Shaping a nanobody against a DUF211 protein

The site on this DUF211 domain-containing protein from Candidatus Lokiarchaeota poses a mixed chemical problem. Hydrophobic side chains lie among acids, lysines and exposed loop backbone, so a binder has to cover the greasy parts while finding partners for any polar groups it takes out of water.

The target sequence is: MIRRLVLDILKPFDPEINIVATELINRCKNSNDVSVNITVYEVDKLTTTCKVIIEGTHLDYDEIQEILISMNCVIHSLDQVVAGSKLVEDIDTPLD

The starting nanobody, a VHH of 124 residues, is: QVKLEESGGGLVQAGGSLRLSCAASERSSSINDMAWFRQAPGAEREFVAVIGWITGRTYYADSVKGRFTISRDNAKVTVYLQMNNLKREDTAVYFCAVERLIRRGRLPELVEYWGQGTQVTVSS

Backbone model:
């Protein structure tokens, strides 16, 4: 399962990054478990370059890409992926 | 392919007004931010104003704030620039611009489209 994605994206003038962040949080499945950080790095004419950090427990890259595309944003590169192992439950030590 | 057609330029006296229009040829559901840039003789093309697709927010260059108003008609896919209290330094070719997401093959990309420009000349 994917726990973090770091994306370099190209964004149009509208929407502003606060809207992009809230759309990602609100439209991902399991939205209560998703956090987003967006930083603008460069503005060139009509295009803004942003770094997007997304954290959660079951991130879906294809879902995130489609949400970004719906706001006319393009993933330029996938810079980091953090994947977790399966959940390991602690078992009370009566069987040590 | 988007084609942009500007109109409304011309000769106007200082203090006067003009309204520029730019119609996009594409009639589909594509929604794009639309902007105006201008280029005076011997100068680089400079930003004038932009209007957002989703929120409709606007942003203006400092040199035109309070005098120019950008607006759009989404049904016609048309952007307007109302220019009031024109000054000689506003003389330039005005260009309409849009940025679209193109889904060509597997990789989407943002592409810029520019109009041919319309001349605005402000006389004394």
């Amino acid at each position: 399962m994917i726990r973090r994605l770091v994306l370099d994206i190209l964004k149009p003038f509208d929407p502003e990054i606060n809207i992009v962040a809230t759309e990602l949080i609100n439209r991902c499945k399991n939205s209560n478990d998703v956090s987003v950080n967006i930083t603008v790095y460069e503005v060139d004419k009509l295009t803004t370059t942003c770094k997007v950090i997304i954290e959660g427990t079951h991130l879906d890259y294809d879902e995130i890409q489609e949400i970004l595309i719906s706001m006319n944003c393009v993933i330029h590169s996938l810079d980091q992926v953090v994947a977790g192992s399966k959940l390991v439950e602690d078992i009370d030590t009566p069987l040590d | 392919q988007v084609k942009l057609e500007e109109s409304g330029g011309g000769l106007v006296q200082a203090g006067g007004s003009l309204r520029l229009s730019c119609a996009a040829s594409e009639r589909s559901s594509s929604i794009n931010d639309m902007a105006w840039f201008r280029q005076a003789p011997g100068a680089e093309r400079e930003f004038v104003a932009v209007i957002g697709w989703i929120t409709g927010r606007t942003y203006y260059a400092d040199s035109v704030k309070g005098r120019f108003t950008i607006s759009r008609d989404n049904a016609k896919v048309t952007v307007y620039l109302q220019m009031n209290n024109l000054k000689r330094e506003d003389t330039a070719v005005y260009f309409c611009a849009v940025e679209r997401l193109i889904r060509r093959g597997r990789l989407p990309e943002l592409v810029e489209y520019w109009g041919q420009g319309t001349q605005v000349t402000v006389s004394s």

Numbering runs sequentially along each chain, with no antibody scheme, and residues belong to the nanobody unless assigned to the target. All structures and binding changes here are computed, and none is confirmed by measurement.

In the starting model, CDR1 and CDR2 gather around the target loop from Phe13 to Glu16. CDR3 reaches the target's Leu10, Ile69, Asn72 and Val74, and joins framework Phe37 at target Leu46. Each variant is made from the best design so far, the template, and compared with it.

The D33E variant is predicted to be strongly detrimental. Asp33 in CDR1 hydrogen bonds to the backbone of target Phe13 and Asp14, close to the latter's negative charge. Glutamate keeps that charge and adds a methylene, which may be too much for the space, and no reliable complex emerges.

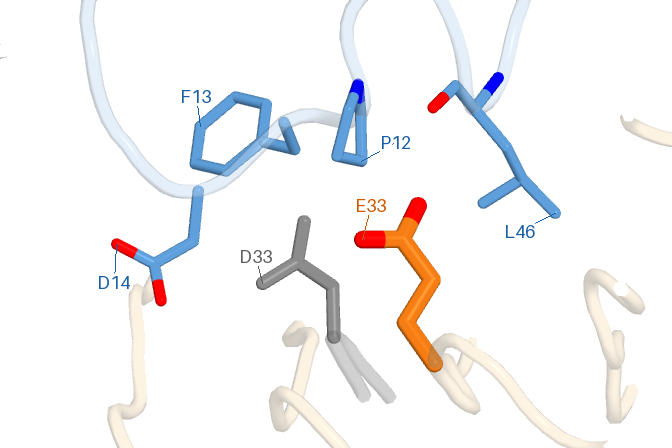
D33E beside target Pro12, Phe13, Asp14 and Leu46, with the old side chain gray, the new one orange and target residues blue. In every panel, a dashed line is a polar contact in that particular model; a bond that most other predictions lack is treated as absent in the text.

L101D is a large loss for predicted binding. Leu101 in CDR3 rests against target Ile69, Asn72 and Val74, whereas the variant cannot be placed with confidence. The likely cost is stripping water from a carboxylate on a largely nonpolar patch.

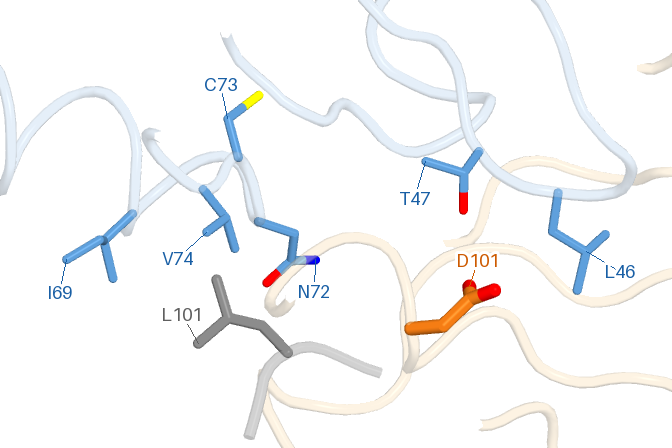
L101D, laid onto the template's pose, near target Ile69, Asn72 and Val74.

With R57V in place, modelled binding falls sharply. Arg57 in CDR2 lies against target Phe13, hydrogen bonds to its backbone, and forms salt bridges with target Asp14 and Glu16. Valine has neither the reach nor the charge for this, which probably explains why no dependable binding mode is found.

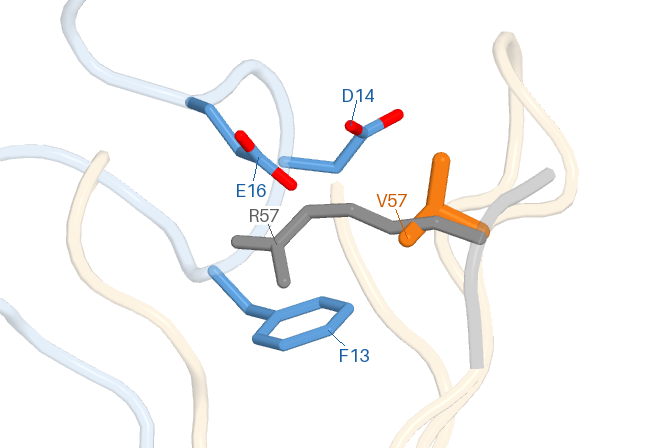
R57V, superimposed on the template's pose, with target Phe13, Asp14 and Glu16.

The variant combining V50I, I51P, I54T and Y59L shows a large loss in computed affinity. In the template's CDR2, Val50 and Tyr59 touch target Phe13, Ile51 only grazes it, and Ile54 meets target Pro15 and makes a backbone hydrogen bond to target Asp14. The new arrangement is uncertain. Proline could distort the strand, but its effect cannot be separated from the other three.

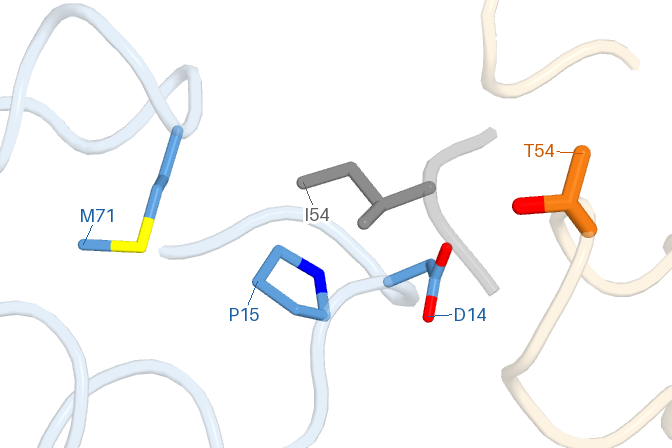
I54T, laid onto the template's pose, near target Asp14, Pro15 and Met71.

When V50Y, W53Q, I54M and L110Y are introduced, predicted binding is greatly weakened. Two tyrosines replace smaller residues already in contact, Val50 at target Phe13 and CDR3's Leu110 at target Leu10 and Lys11. The other replacements alter residues whose backbone holds target Asp14. Crowding is plausible, though there is no trustworthy complex in which to check it.

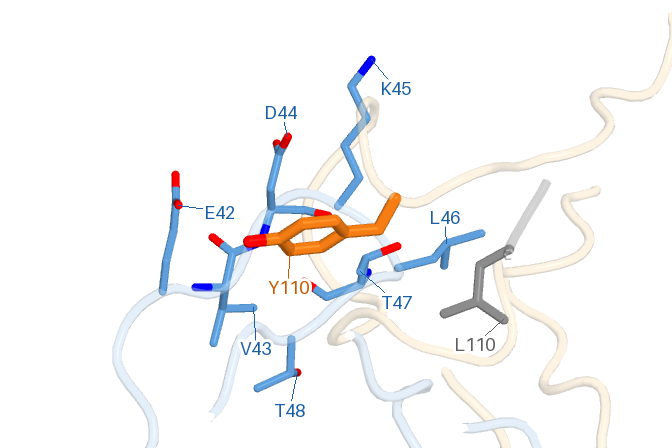
L110Y, overlaid on the template's pose, with the target stretch from Glu42 to Thr48.

The variant carrying D33S, I51F, L101F and E112V is predicted to be beneficial and becomes the template. Ser33 still touches target Phe13 but puts no charge beside target Asp14, and neighbouring Asn32 takes over the hydrogen bonds to their backbone. Phe51 remains marginal to the interface, Phe101 contacts only target Asn72, and Val112 gives up a glancing approach to target residues 44 to 47. Relief of charge repulsion is an attractive explanation, but the four replacements share the result and all go forward.

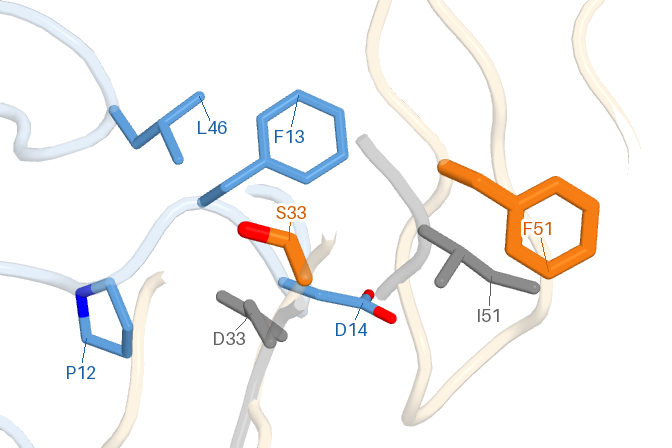
D33S and I51F with target Pro12, Phe13, Asp14 and Leu46.

E99N is a loss for modelled binding. Glu99 in CDR3 spans two parts of the target, lying against Pro12 and Leu46 and hydrogen bonding to the Phe13 backbone and to Thr47. Asparagine only brushes target Leu46 and Thr47. It seems too short for the span, and new contacts from Phe47 and Tyr59 to target Lys45 do not compensate.

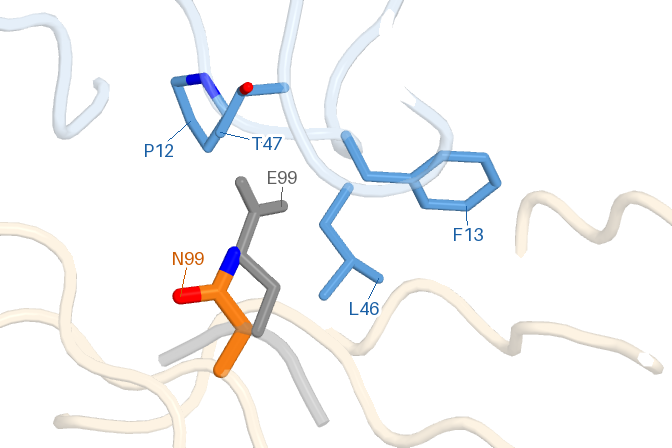
E99N among target Pro12, Phe13, Leu46 and Thr47.

With L110F in place, predicted binding falls. Leu110 now fits among target Leu10, Lys11, Pro12 and Val74, and phenylalanine keeps only the first and last of these. Arg103 also loses its hydrogen bond to target Asn72. The flat ring apparently matches this surface less well than the branched chain.

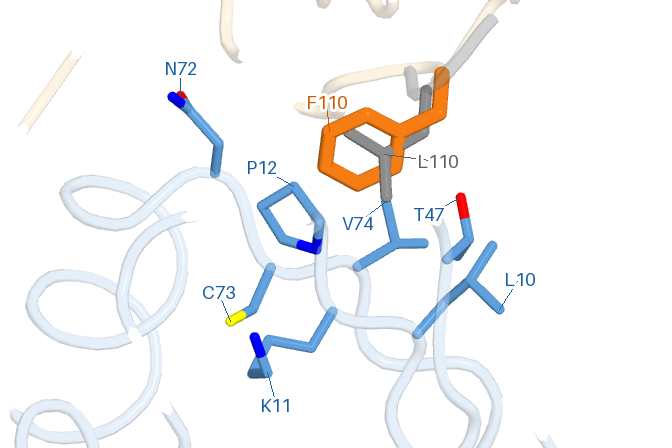
L110F with target Leu10, Lys11, Pro12, Asn72 and Val74.

Variant S33D shows a large loss in computed affinity. It puts a carboxylate back where serine touches target Phe13, and the complex is no longer well defined. Repulsion from target Asp14 is a reasonable inference. The starting design did accommodate aspartate, so the penalty may depend on the surrounding replacements.

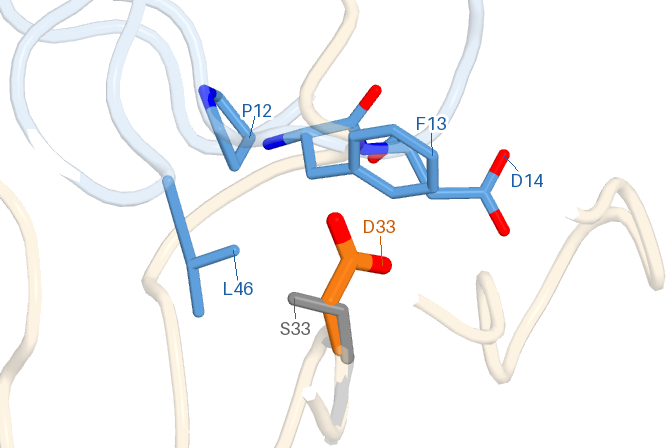
S33D, laid onto the template's pose, beside target Pro12, Phe13 and Asp14.

When S33T, G52A, F101Y and L110V enter the template, binding is expected to weaken greatly. Ser33 and Gly52, both next to target Phe13, each gain a methyl group. Phe101 gains a hydroxyl near target Asn72, while Leu110, which reaches from target Leu10 to Val74, is shortened. With no convincing placement for the variant, the damage cannot be traced to any one change.

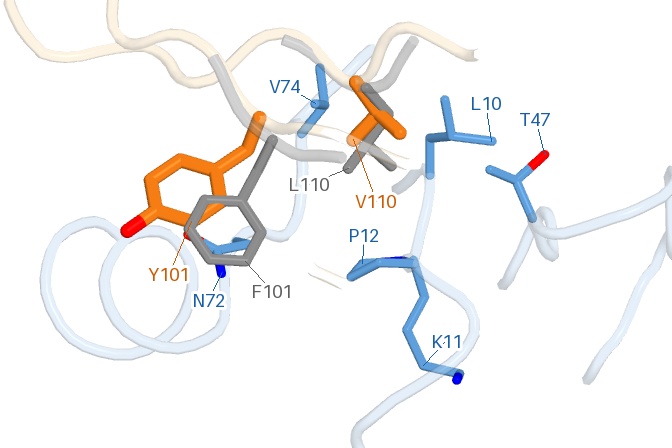
L110V and F101Y near target Leu10, Pro12, Asn72 and Val74.

The combination of G52L, G56K, Y59N and F101Y is predicted to be strongly detrimental. The two CDR2 glycines skim target Asp14, while Tyr59 and Phe101 meet target Phe13 and Asn72 respectively. Glycine permits tight turns that other residues resist, so the loop may be disturbed, but the model is too uncertain to show it.

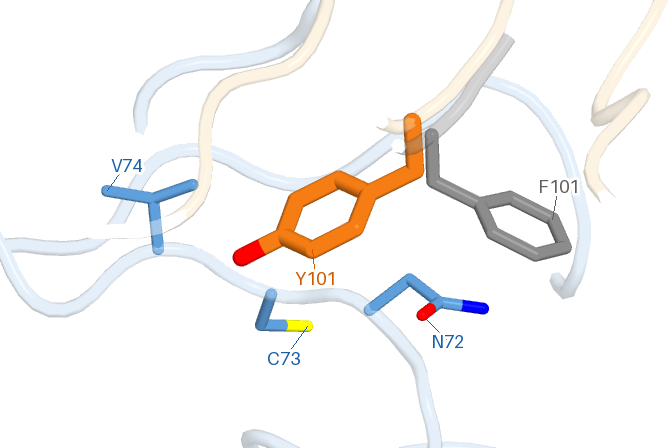
F101Y, superimposed on the template's pose, with target Asn72, Cys73 and Val74.

Together, G52N, G56R, R106L and L110I are a large loss for computed binding. The same glycines are replaced, along with Arg106, which grazes target Ile69, and the well-seated Leu110. Again no secure binding mode appears. Every variant that changes Gly52 fares badly, which suggests a need for glycine there, although none tests it alone.

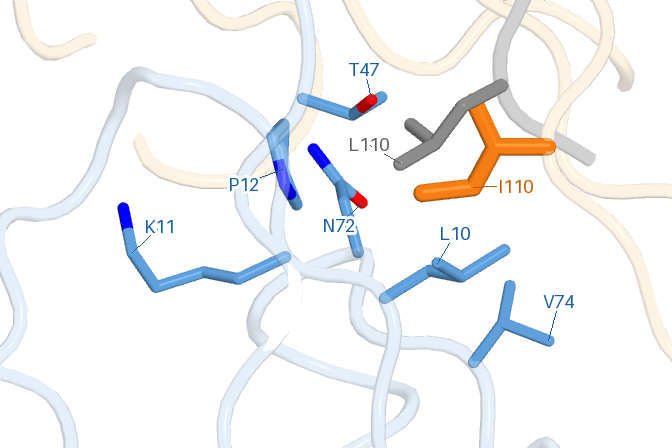
L110I among target Leu10, Lys11, Pro12 and Val74.

With T58I in place, predicted binding rises, and the replacement joins the template. Neither threonine nor isoleucine at this CDR2 position makes a lasting contact with the target. The only new feature is that Arg57 comes near the like charge of target Lys11, so the contacts do not explain the gain.

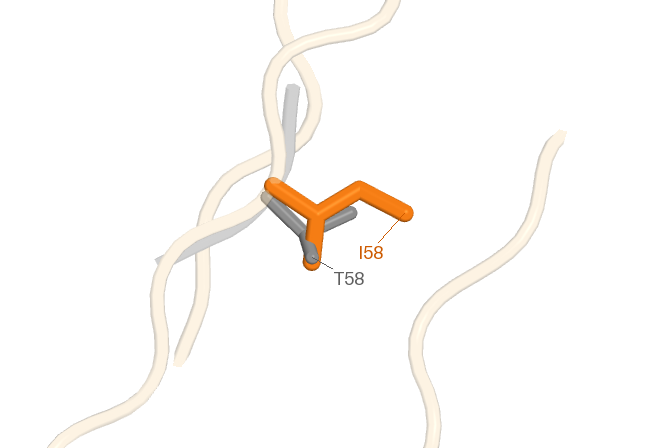
T58I, with no target residue close enough to draw.

The variant with Y59N, F101Y, R103T and P108L shows a loss in modelled affinity. Asn59 still touches target Phe13 and Tyr101 still touches target Asn72, while Leu108 trades target Ile69 for Val74. Thr103 loses the hydrogen bonds that arginine made to target Asn72 and the backbone of target Ile69. That is the most visible cost, though it need not be the only one.

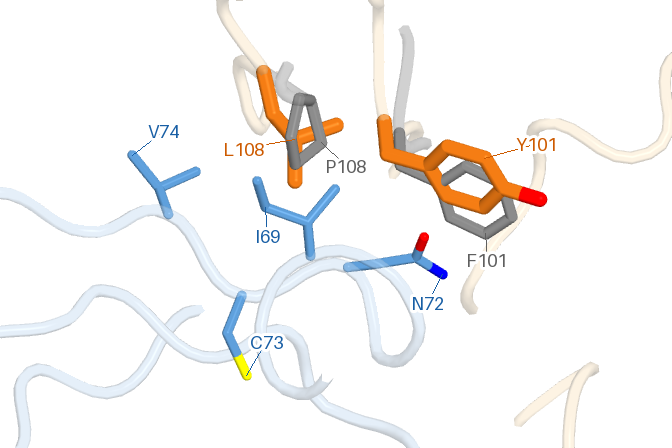
P108L and F101Y beside target Ile69, Asn72, Cys73 and Val74.

When V50T is introduced, predicted binding is greatly weakened. Threonine has nearly the shape of valine and keeps its contacts with target Phe13 and Leu46, although Leu110 slips away from target Lys11. The problem is probably polarity: a hydroxyl between two hydrophobic side chains gives up water and gets no hydrogen bond from either.

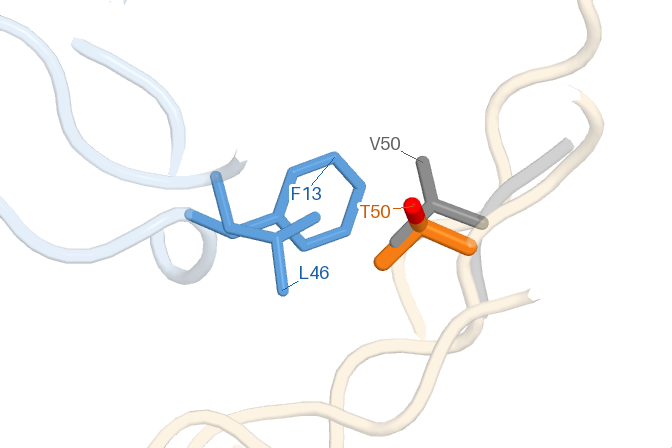
V50T with target Phe13 and Leu46.

The I54K, R57K, E99W and F101A variant is computed to be strongly detrimental. Lys54 retains the backbone hydrogen bond to target Asp14 but loses the packing against it. Lys57 preserves the salt bridge to target Glu16 without the bond to the target's Phe13 backbone. Trp99 touches only target Leu46, forfeiting both of glutamate's hydrogen bonds, and Asn32 also lets go of target Phe13. Ala101 picks up target Ile69 and a backbone bond to target Asn72, but the thinning of the polar network seems to outweigh such gains.

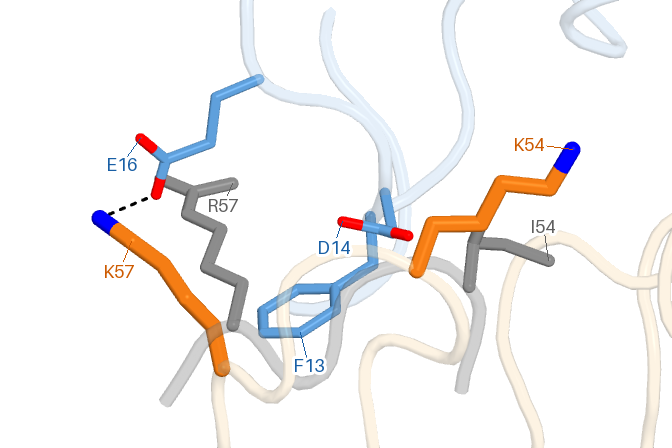
R57K and I54K near target Phe13, Asp14 and Glu16.

R100L is a gain for predicted binding and is carried forward. Neither residue holds a steady contact with the target, but further along CDR3, Pro108 now reaches target Val74. The replacement may act indirectly, by changing how the loop settles.

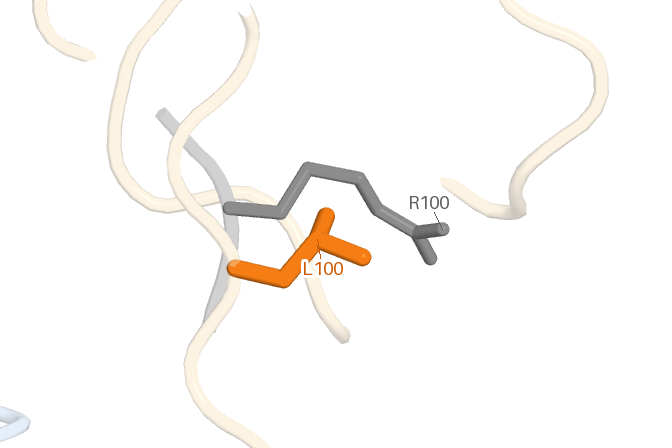
R100L, with no target residue near enough to be shown.

With F101L in place, modelled binding falls. In the current template Phe101 covers target Ile69, Asn72 and Val74, of which leucine reaches only Asn72. Arg103 gains hydrogen bonds and Arg106 a salt bridge to target Glu66, but Asn32, Trp53 and Tyr59 each lose a contact. Leucine reached all three residues in the starting design, so the ring's advantage may depend on how CDR3 now sits.

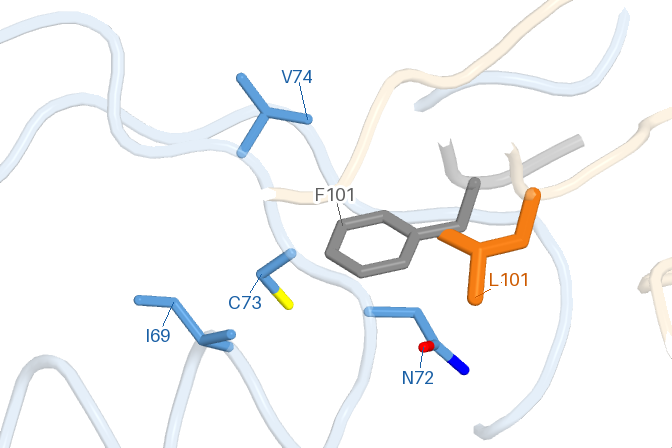
F101L beside target Ile69, Asn72, Cys73 and Val74.

The variant combining S33E, F51I, L100V and F101L shows a large loss in predicted affinity. Glu33 adds hydrogen bonds to the backbone of target Phe13 and Asp14, but Asn32 loses its hold on the latter. Leu101 again touches only target Asn72, and Ile51 and Val100 make no stable target contact. The result fits the earlier trouble with acids at position 33, though it also includes a replacement that is unfavorable alone.

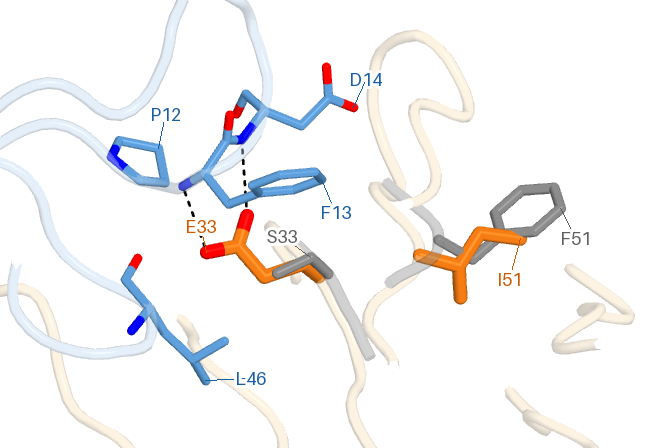
S33E and F51I with target Pro12, Phe13, Asp14 and Leu46.

The best design overall carries D33S, I51F, T58I, R100L, L101F and E112V. It is predicted to bind far better than the starting nanobody, with a confidently modelled interface.

Its sequence is: QVKLEESGGGLVQAGGSLRLSCAASERSSSINSMAWFRQAPGAEREFVAVFGWITGRIYYADSVKGRFTISRDNAKVTVYLQMNNLKREDTAVYFCAVELFIRRGRLPELVVYWGQGTQVTVSS

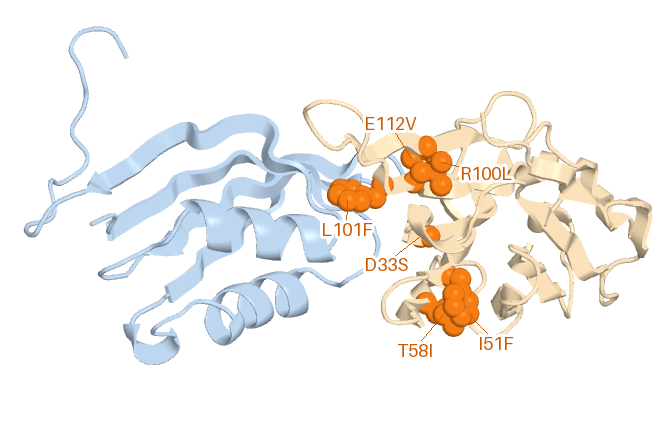
The whole final complex, with the target pale blue, the nanobody pale orange and the side chains that differ from the start as orange spheres.

The predictions favor a binder that surrounds the target loop from Pro12 to Glu16 with well-placed polar groups. Asn32, Arg57 and Glu99 bond to its backbone, the backbone of residues 53 to 55 holds target Asp14, and Arg57 pairs with target Glu16. The long, charged side chains at 57 and 99 are worth keeping, while position 33 does best with a small, neutral serine.

Around this network, the models favor closely fitted hydrophobic residues: valine at 50 against target Phe13 and Leu46, phenylalanine at 101 across target Ile69, Asn72 and Val74, and leucine at 110 between the target's Leu10 to Pro12 stretch and Val74. Isoleucine at 58 and leucine at 100 help without steady contact. The predictions argue against an acid at 33 or 101, a hydroxyl at 50, a short side chain at 57 or 99, an aromatic ring at 110 and, less certainly, replacing the CDR2 glycines.